Designing a minibinder against a DUF5033 domain-containing protein

A tyrosine sits at the middle of this site on the target, a DUF5033 domain-containing protein from Bacteroidaceae. It lies in a strand between another tyrosine and a tryptophan, with charged and polar residues around them. The binder is a helical miniprotein of 75 residues. All structures and binding outcomes here are computed, and none has been measured in an experiment.

Target sequence: MKTFYSLVYSFMLLLMMNGLTACSASSDEAMAEQTQTSGFATVMSTYGAEYATLNVSDLKNVPSVLTEDMRGVLEALKQNSTASYDCARVSDKSFEKVVMTGNYKSATRGGSDGFALNVELKFSFEKGQVYYWGTDYSYSSTLFDWSAQGLSLSPVNGGDGYTYQFESETYLYFKVSDQAGTVVKVPIIFKGNYNFSTEKGTYSFQLLKYSK

Starting binder sequence: DAELNREIERLKKKMRAIYDKIQAIKQEHEAAGGDQPMPEATAEELRRLHRRHAVLFKQLWPLLEERERREEARQ

Predicted complex (target, then binder):
Amino acid sequence: MKTFYSLVYSFMLLLMMNGLTACSASSDEAMAEQTQTSGFATVMSTYGAEYATLNVSDLKNVPSVLTEDMRGVLEALKQNSTASYDCARVSDKSFEKVVMTGNYKSATRGGSDGFALNVELKFSFEKGQVYYWGTDYSYSSTLFDWSAQGLSLSPVNGGDGYTYQFESETYLYFKVSDQAGTVVKVPIIFKGNYNFSTEKGTYSFQLLKYSK
Amino acid sequence: DAELNREIERLKKKMRAIYDKIQAIKQEHEAAGGDQPMPEATAEELRRLHRRHAVLFKQLWPLLEERERREEARQ
């Protein structure tokens, strides 16, 4: 049984790398085991995540995440349940509310924990064409922040004239340490299509590494 | 009511012009061999146009909702 204080910081990883480079000076007690950092690296490789630095003003109140909990969230997202609710007004507007939910076993909370990503798709059209569109993004989570910008929207080539395809690249952010600015950034693609005649669409949230 | 409709049409005109620019850029890239990566300057221009469109849409949508609310109140 290991009874180590685990330090999950890039500085400890750098010290370990420096210790390997100068291995003739081994047995330094300044180096601590990096079990948490190794666990993060494995999860990051699996889901195509990267370390990133955010400005302090961009940080939300996000607690530092355990490797087990990050893995749990990402695995739940991979197997996600997505539902949509047609809130459309008939006139020159159409709405769609899309909700993706997931649940995982949380080491931090000691039980089941859930999260949701919400997208409100808004369309205004004129003479059967969509010239005006927008999105509102929101989420609920105890462990991550989620950000997204805009939406690319185009008519489907060779379609029925009413079907539009759309795509947005979004990101989850997990706080790695209590040091400001250091996060793990995980890309998620929100995409689908919408038919303005039937007022029906299909929607998905996909981890970018697995959307190939 | 006349003022609301004038502002809606002003925003729509601006957004339609942005839409046309976006479509023209996409069509030009497709015509030049759409399999090629889009040049970074072109991609940045598209991002800029989408940002402007999004800002204008945030102004437009509440006005459309206000117009709908006024029409419902007349019934």
């Amino acid at each position: 049984m290991k009874t180590f204080y685990s330090l999950v910081y890039s500085f400890m990883l750098l010290l370990m790398m420096n210790g390997l480079t100068a291995c003739s000076a081994s047995s330094d007690e300044a180096m601590a085991e990096q079990t948490q950092t190794s666990g993060f690296a494995t999860v990051m490789s699996t889901y195509g995540a990267e370390y990133a630095t955010l400005n302090v003003s961009d940080l939300k109140n996000v607690p530092s995440v355990l490797t087990e909990d990050m893995r749990g969230v990402l695995e739940a997202l991979k197997q996600n349940s997505t539902a949509s609710y047609d809130c459309a007004r008939v006139s020159d507007k159409s709405f769609e509310k899309v909700v993706m939910t997931g649940n995982y076993k949380s080491a931090t909370r000691g039980g089941s924990d859930g999260f949701a990503l919400n997208v409100e798709l808004k369309f205004s059209f004129e003479k059967g064409q969509v010239y005006y569109w927008g999105t509102d993004y929101s989420y609920s989570s105890t462990l991550f922040d989620w950000s997204a910008q805009g939406l690319s929207l185009s008519p489907v080539n060779g379609g029925d004239g009413y079907t539009y395809q759309f795509e947005s690249e979004t990101y989850l952010y997990f706080k790695v340490s209590d040091q400001a600015g250091t996060v793990v950034k995980v890309p998620i693609i929100f995409k689908g299509n919408y038919n303005f005649s039937t007022e029906k669409g299909t929607y998905s949230f996909q981890l970018l590494k697995y959307s190939k | 009511d006349a003022e609301l409709n004038r502002e809606i049409e002003r925003l729509k005109k601006k957004m339609r012009a942005i839409y046309d620019k976006i479509q023209a850029i996409k069509q030009e890239h497709e015509a030049a061999g759409g399999d090629q990566p889009m040049p970074e300057a072109t991609a940045e221009e598209l991002r800029r146009l989408h940002r402007r469109h999004a800002v204008l849409f945030k102004q437009l949508w509440p006005l459309l909702e206000e117009r709908e609310r006024r029409e419902e109140a007349r019934q």

In the starting model, the target's central Tyr132 touches Lys12 and Met15 of binder helix 1 and His53, Phe57 and Leu60 of helix 2. Its neighbours Tyr131 and Trp133 meet the binder's Tyr19. Every substitution below is in the binder, and each candidate is compared with the parent, the best design so far.

What do Lys12Tyr and Arg16Phe do together on helix 1? They are predicted to weaken binding greatly. In the parent, these long, flexible cations lie against the target's Tyr132 and Tyr131, respectively, but with rings in their place the binder has no reliable pose. Added bulk or lost charge could be responsible, at either position.

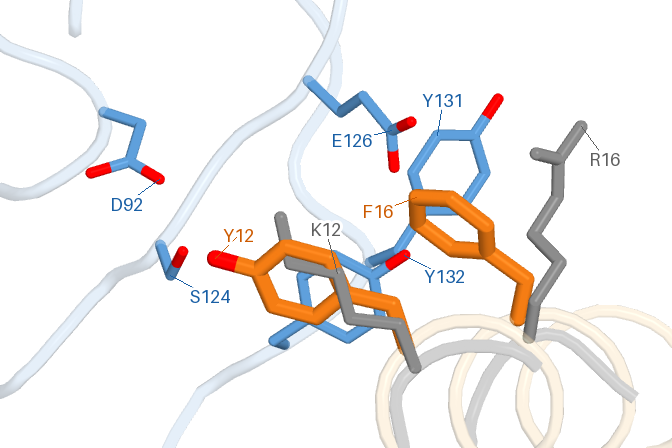
Lys12Tyr and Arg16Phe are overlaid on the parent's pose near target Glu126, Tyr131 and Tyr132, with old side chains gray, new ones orange and target residues blue. Only one of the repeated predictions is pictured each time, with dashes for its possible hydrogen bonds; a bond that most other predictions lack is treated as absent in the text.

How does Arg16Met on helix 1 fare with Glu68Gln on helix 2? The modelled interface deteriorates sharply, leaving the binder's placement uncertain. The parent's Arg16 rests on target Tyr131, and its Glu68 forms a salt bridge with target Lys93. Both charges disappear at once, so this candidate cannot separate their effects.

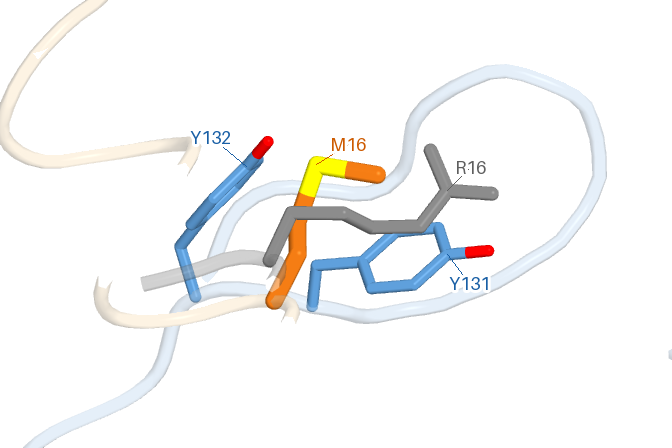
Arg16Met is shown beside target Tyr131 and Tyr132.

What follows from Tyr19Phe with Leu60Pro? The pair is predicted to be strongly deleterious, and no dependable pose emerges. Tyr19, which lies against target Tyr131 and Trp133, loses only a hydroxyl. Proline replaces a leucine that covers target Tyr132 and also removes a backbone hydrogen bond from helix 2, making it the likelier cause, though it is not tested alone.

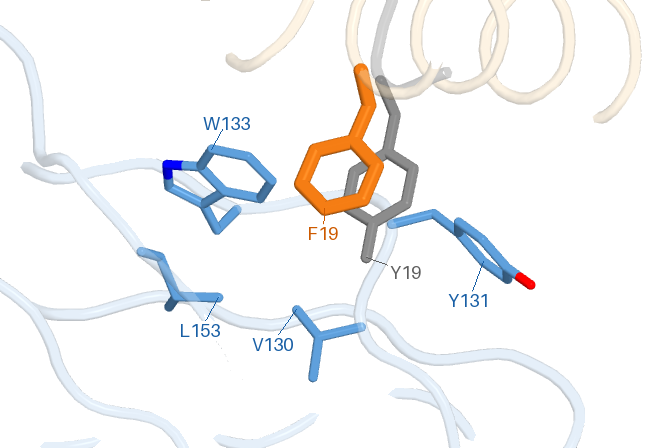
Tyr19Phe is overlaid on the parent's pose near target Tyr131 and Trp133.

Farther along helix 2, what about Leu64Pro with Arg67Lys? This candidate is predicted to destabilize the complex severely. In the parent, Leu64 leans on target Lys93 and Arg67 pairs with target Asp92, while the new contacts cannot be assigned. Lysine keeps the positive charge, so distortion of the helix by proline is the more plausible explanation.

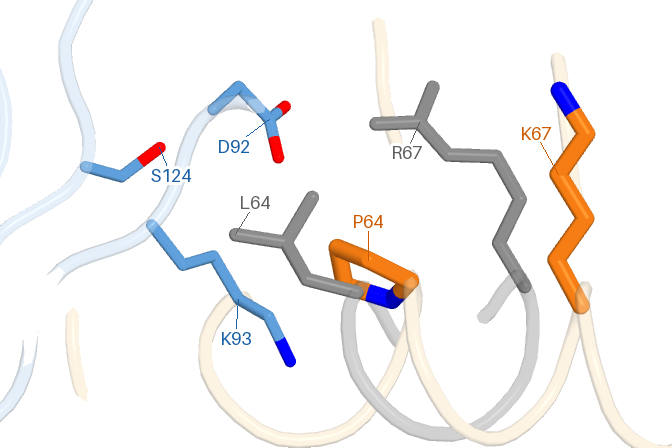
Leu64Pro and Arg67Lys are overlaid on the parent's pose beside target Asp92 and Lys93.

How does the binder respond to Tyr19Ile with Glu65Tyr? Predicted binding weakens greatly, with no convincing placement on the target. A short, branched isoleucine may cover target Tyr131 and Trp133 less well than the ring of Tyr19. Glu65 only grazes target Lys93, but a bulky replacement there could also contribute.

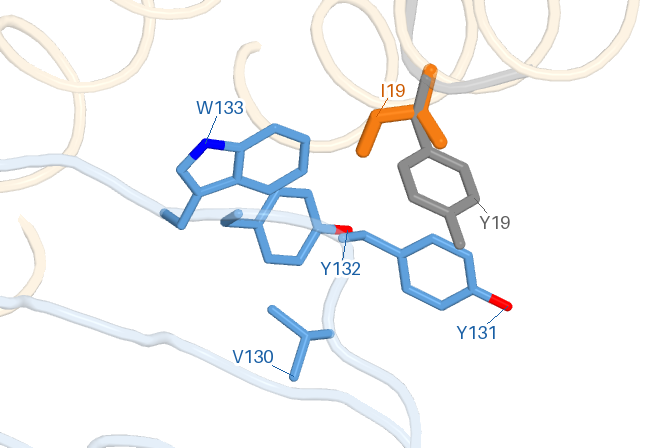
Tyr19Ile is overlaid on the parent's pose near target Tyr131, Tyr132 and Trp133.

What does Glu68Gln do alone? It is predicted to be roughly neutral, and the parent stays. The salt bridge to target Lys93 gives way to a glancing contact with Asp92. As the pose shifts, binder Trp61 and Leu64 leave Lys93, and Arg67 leaves Asp92. Meanwhile binder Lys12 gains a salt bridge to target Glu126 and binder Lys26 a hydrogen bond to target Ser152, which may compensate. This points to Arg16Met as the main liability in the earlier pair.

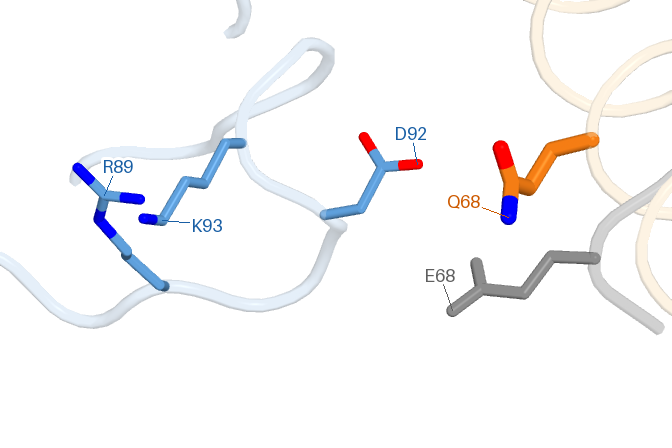
Glu68Gln is shown with target Arg89, Asp92 and Lys93.

What is the effect of Phe57Leu on helix 2? It is predicted to be highly deleterious. The parent's ring spans target Lys122, Tyr132, Trp133 and Gly134, whereas the leucine candidate has no reliable pose. Glycine leaves room for a flat ring to approach the strand, and a smaller, branched side chain probably fills that space poorly.

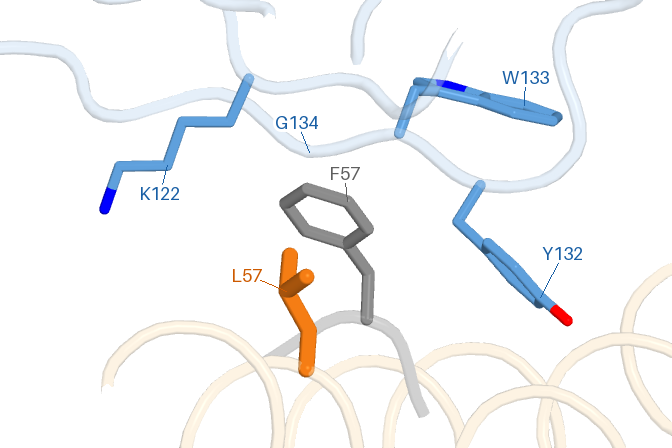
Phe57Leu is shown against target Lys122, Tyr132, Trp133 and Gly134.

One turn earlier, how does His53Met compare? The modelled interface deteriorates drastically, and its contacts become uncertain. His53 hydrogen-bonds to the backbone of target Tyr131 while nestling against Tyr132 and Trp133. Methionine offers neither a ring nor a comparable polar group, and may leave that backbone without a partner.

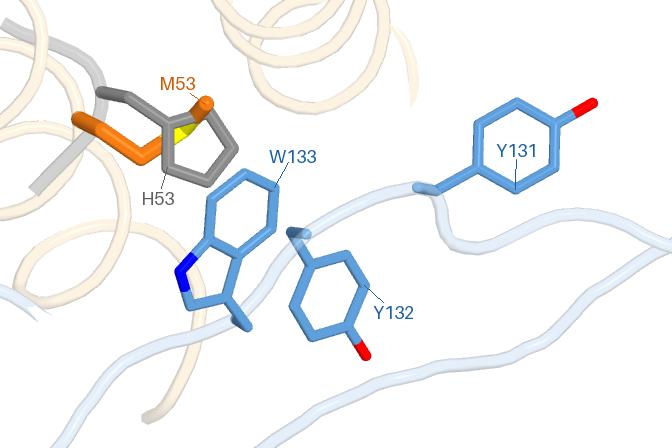
His53Met is shown beside target Tyr131, Tyr132 and Trp133.

What if Arg16Phe accompanies His53Phe? The two are predicted to destabilize the complex greatly, and no trustworthy pose results. Phenylalanine keeps a ring at position 53 but cannot hydrogen-bond to the backbone of target Tyr131. That fits a need for histidine's polar edge, although replacing Arg16, which touches the same tyrosine, confounds the comparison.

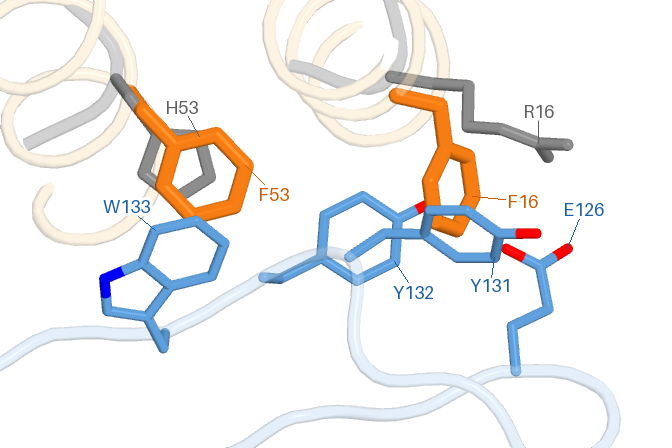
Arg16Phe and His53Phe are overlaid on the parent's pose near target Glu126, Tyr131, Tyr132 and Trp133.

What comes of reversing a charge on helix 2 with Arg67Asp? Predicted binding is essentially unchanged, and the parent is retained. The salt bridge to target Asp92 disappears, the aspartate finds no lasting partner, and binder Leu64 loses touch with target Lys93. These peripheral contacts appear to contribute little.

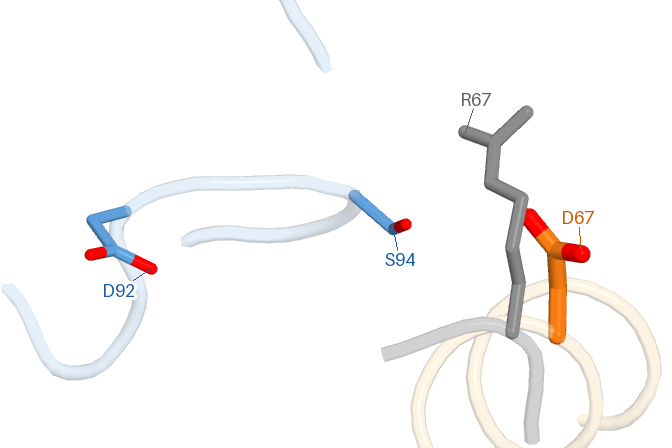
Arg67Asp is shown with target Asp92 and Ser94.

How do Tyr19His and Phe57Leu behave together? They are predicted to weaken binding severely, leaving no clear pose. Both original rings touch target Trp133, and both replacements are smaller. Since Phe57Leu alone has a similarly large effect, the pair says little about histidine at position 19.

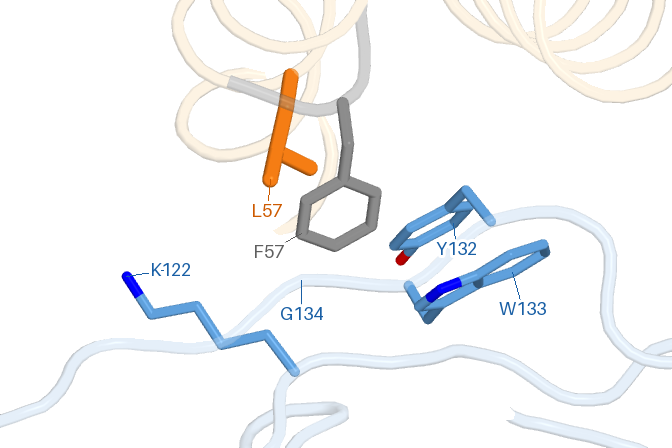
Phe57Leu appears with target Lys122, Tyr132, Trp133 and Gly134.

What happens when helix 1 carries Lys12Tyr and Lys26Ser? The combination is predicted to be strongly deleterious, and the binder cannot be placed with confidence. The parent's Lys12 lies along target Tyr132, and its Lys26 hydrogen-bonds to target Ser154. Tyrosine may crowd the first contact and serine may fall short of the second, but neither effect is isolated.

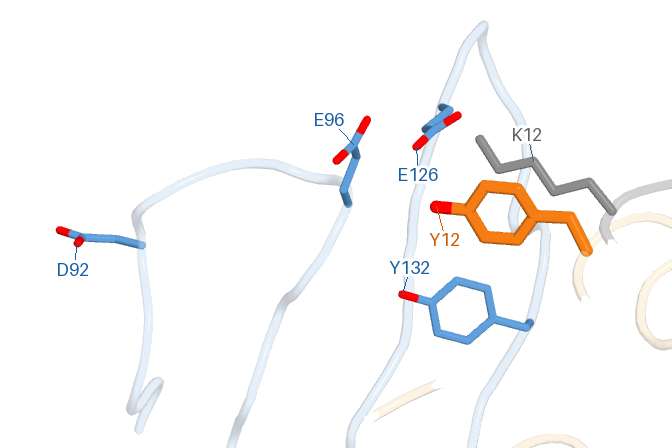
Lys12Tyr is shown near target Glu126 and Tyr132.

What do Gln23Met on helix 1 and Glu68Asp on helix 2 produce? The modelled interface improves, and this candidate becomes the parent. Gln23 has no steady partner, whereas Met23 settles against target Ser154. Asp68 keeps the salt bridge to target Lys93, despite lying near the like charge of Asp92. Binder Lys12 gains a salt bridge to target Glu126, and binder Lys26 moves its hydrogen bond from target Ser154 to Ser152. Methionine's flexible, nonpolar chain plausibly extends the packed surface, but either substitution could account for the gain.

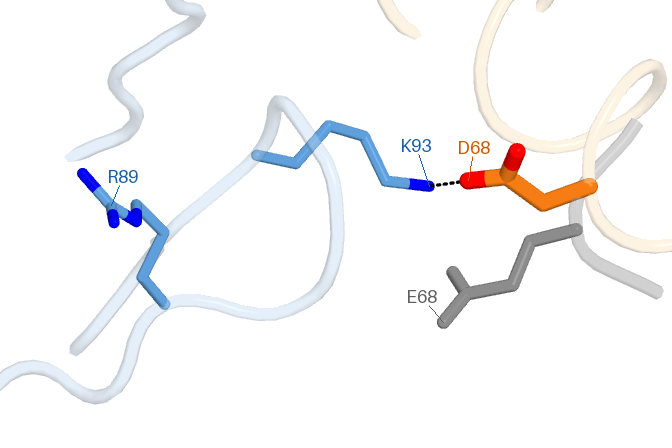
Glu68Asp is shown with target Arg89 and Lys93.

On this parent, how do Phe57Tyr and Lys58Arg fare? They are predicted to destabilize the complex greatly. The pose shifts, and Tyr57 keeps contact with target Lys122, Trp133 and Gly134 but loses Tyr132. Arg58 does not preserve the lysine's salt bridge to target Asp136. The extra hydroxyl may be hard to accommodate against the strand, though the larger charged group could also matter.

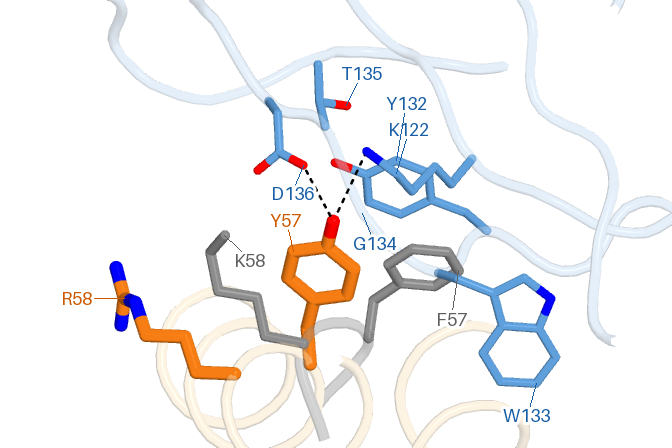
Phe57Tyr and Lys58Arg are shown with target Lys122, Tyr132, Trp133 and Asp136.

What difference does Lys12Arg make? Predicted binding becomes much weaker. Lysine pairs with target Glu126 and lies along Tyr132, while arginine rests on Tyr131 instead. The binder shifts, and its Leu64 leaves target Lys93. Because the charge is unchanged, side-chain shape seems to matter here, which also fits both candidates containing Lys12Tyr.

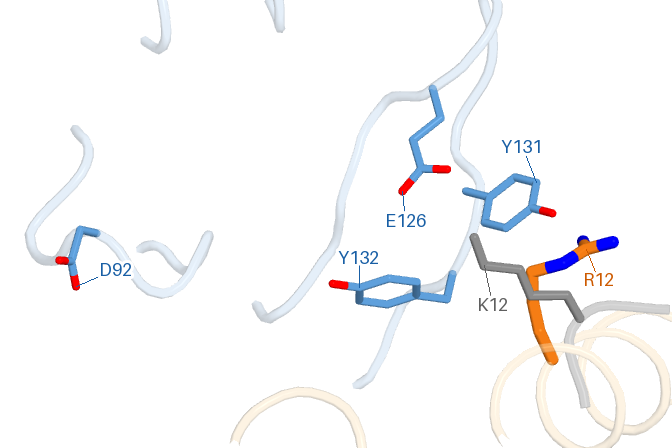
Lys12Arg is shown near target Glu126, Tyr131 and Tyr132.

How does His50Glu on helix 2 affect the complex? It is predicted to be beneficial and is carried forward with Gln23Met and Glu68Asp. Histidine simply touches target Ser152, while glutamate keeps that contact and adds a hydrogen bond, as suits a carboxylate near a serine. Binder Met23 now also reaches target Pro155, and binder Lys26 bonds to the backbone of target Leu153, suggesting a closer fit along this strand.

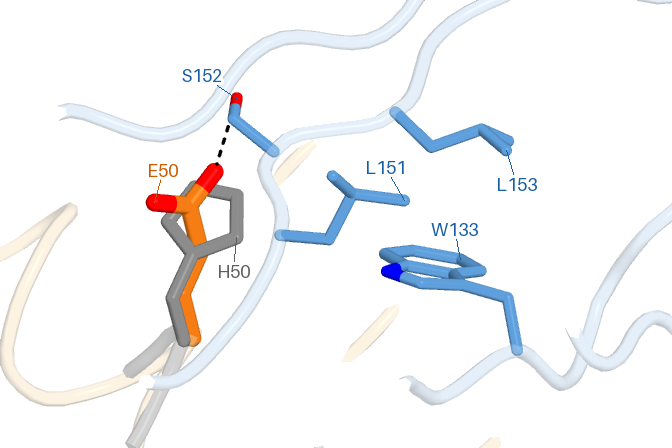
His50Glu is shown with target Trp133, Ser152 and Leu153.

What does Asp68Pro do to the new parent? The modelled interface deteriorates. Proline makes no lasting target contact, so the salt bridge to target Lys93 goes, along with binder Leu64's contact there. Glu68Gln loses both without penalty in the starting design, so strain in the helix or a lack of compensating contacts may explain the difference.

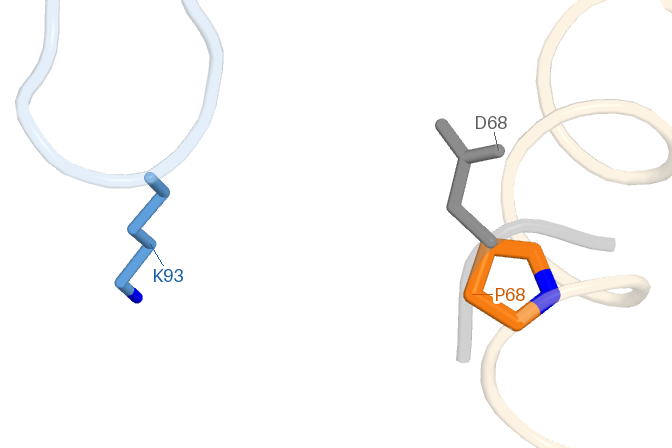
Asp68Pro is shown beside target Lys93.

What results from Glu65Asp with Asp68Ile? The pair is predicted to weaken binding, and the parent stands. Position 65 trades a faint contact with target Lys93 for one with Lys97. Ile68 has no steady partner in place of Lys93, and binder Arg67 loses its salt bridge to target Asp92. Both bridges are dispensable in earlier candidates, so the contacts alone do not explain the result.

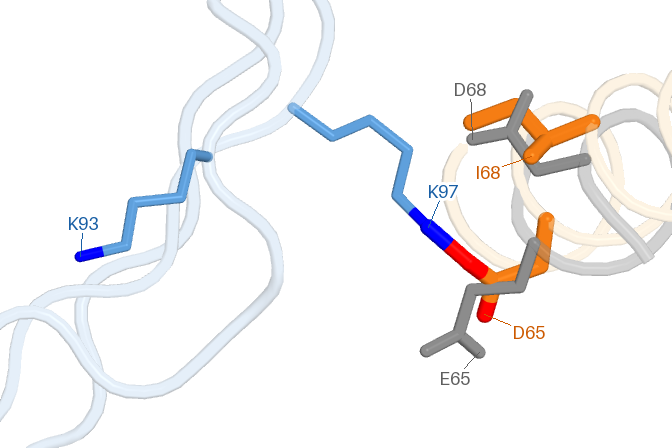
Glu65Asp and Asp68Ile are shown with target Lys93 and Lys97.

The best design overall carries Gln23Met, His50Glu and Glu68Asp. Its interface is modelled with confidence, and it is predicted to bind far better than the start.

Final binder sequence: DAELNREIERLKKKMRAIYDKIMAIKQEHEAAGGDQPMPEATAEELRRLERRHAVLFKQLWPLLEERDRREEARQ

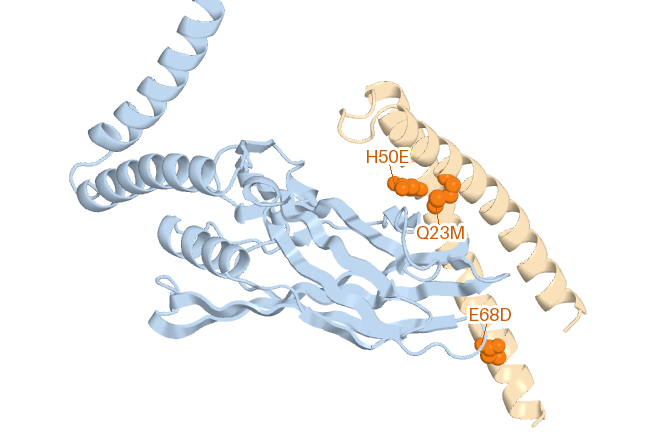
The whole final complex is shown with the target pale blue, the binder pale orange and the side chains that differ from the start as orange spheres.

The predictions favor a binder that closely surrounds the target's Tyr131, Tyr132 and Trp133. The clearest preferences are phenylalanine at binder position 57, a histidine able to bond to backbone at 53, and lysine at 12. Met15 and Leu60 add nonpolar cover. Evidence from paired substitutions also supports keeping Tyr19 and Arg16, and in the final model it is Arg16, rather than Lys12, that pairs with target Glu126.

Along the target strand from Ser152 to Pro155, the predictions favor a hydrogen-bonding glutamate at binder position 50, accompanied by methionine at 23 and lysine at 26. The edge near target Asp92 and Lys93 is more forgiving: binder position 67 accepts either charge, and acidic or polar residues suit 68. The changes to avoid are proline in helix 2, aromatic replacements at 12 and 16, and even conservative swaps at 12 and 57.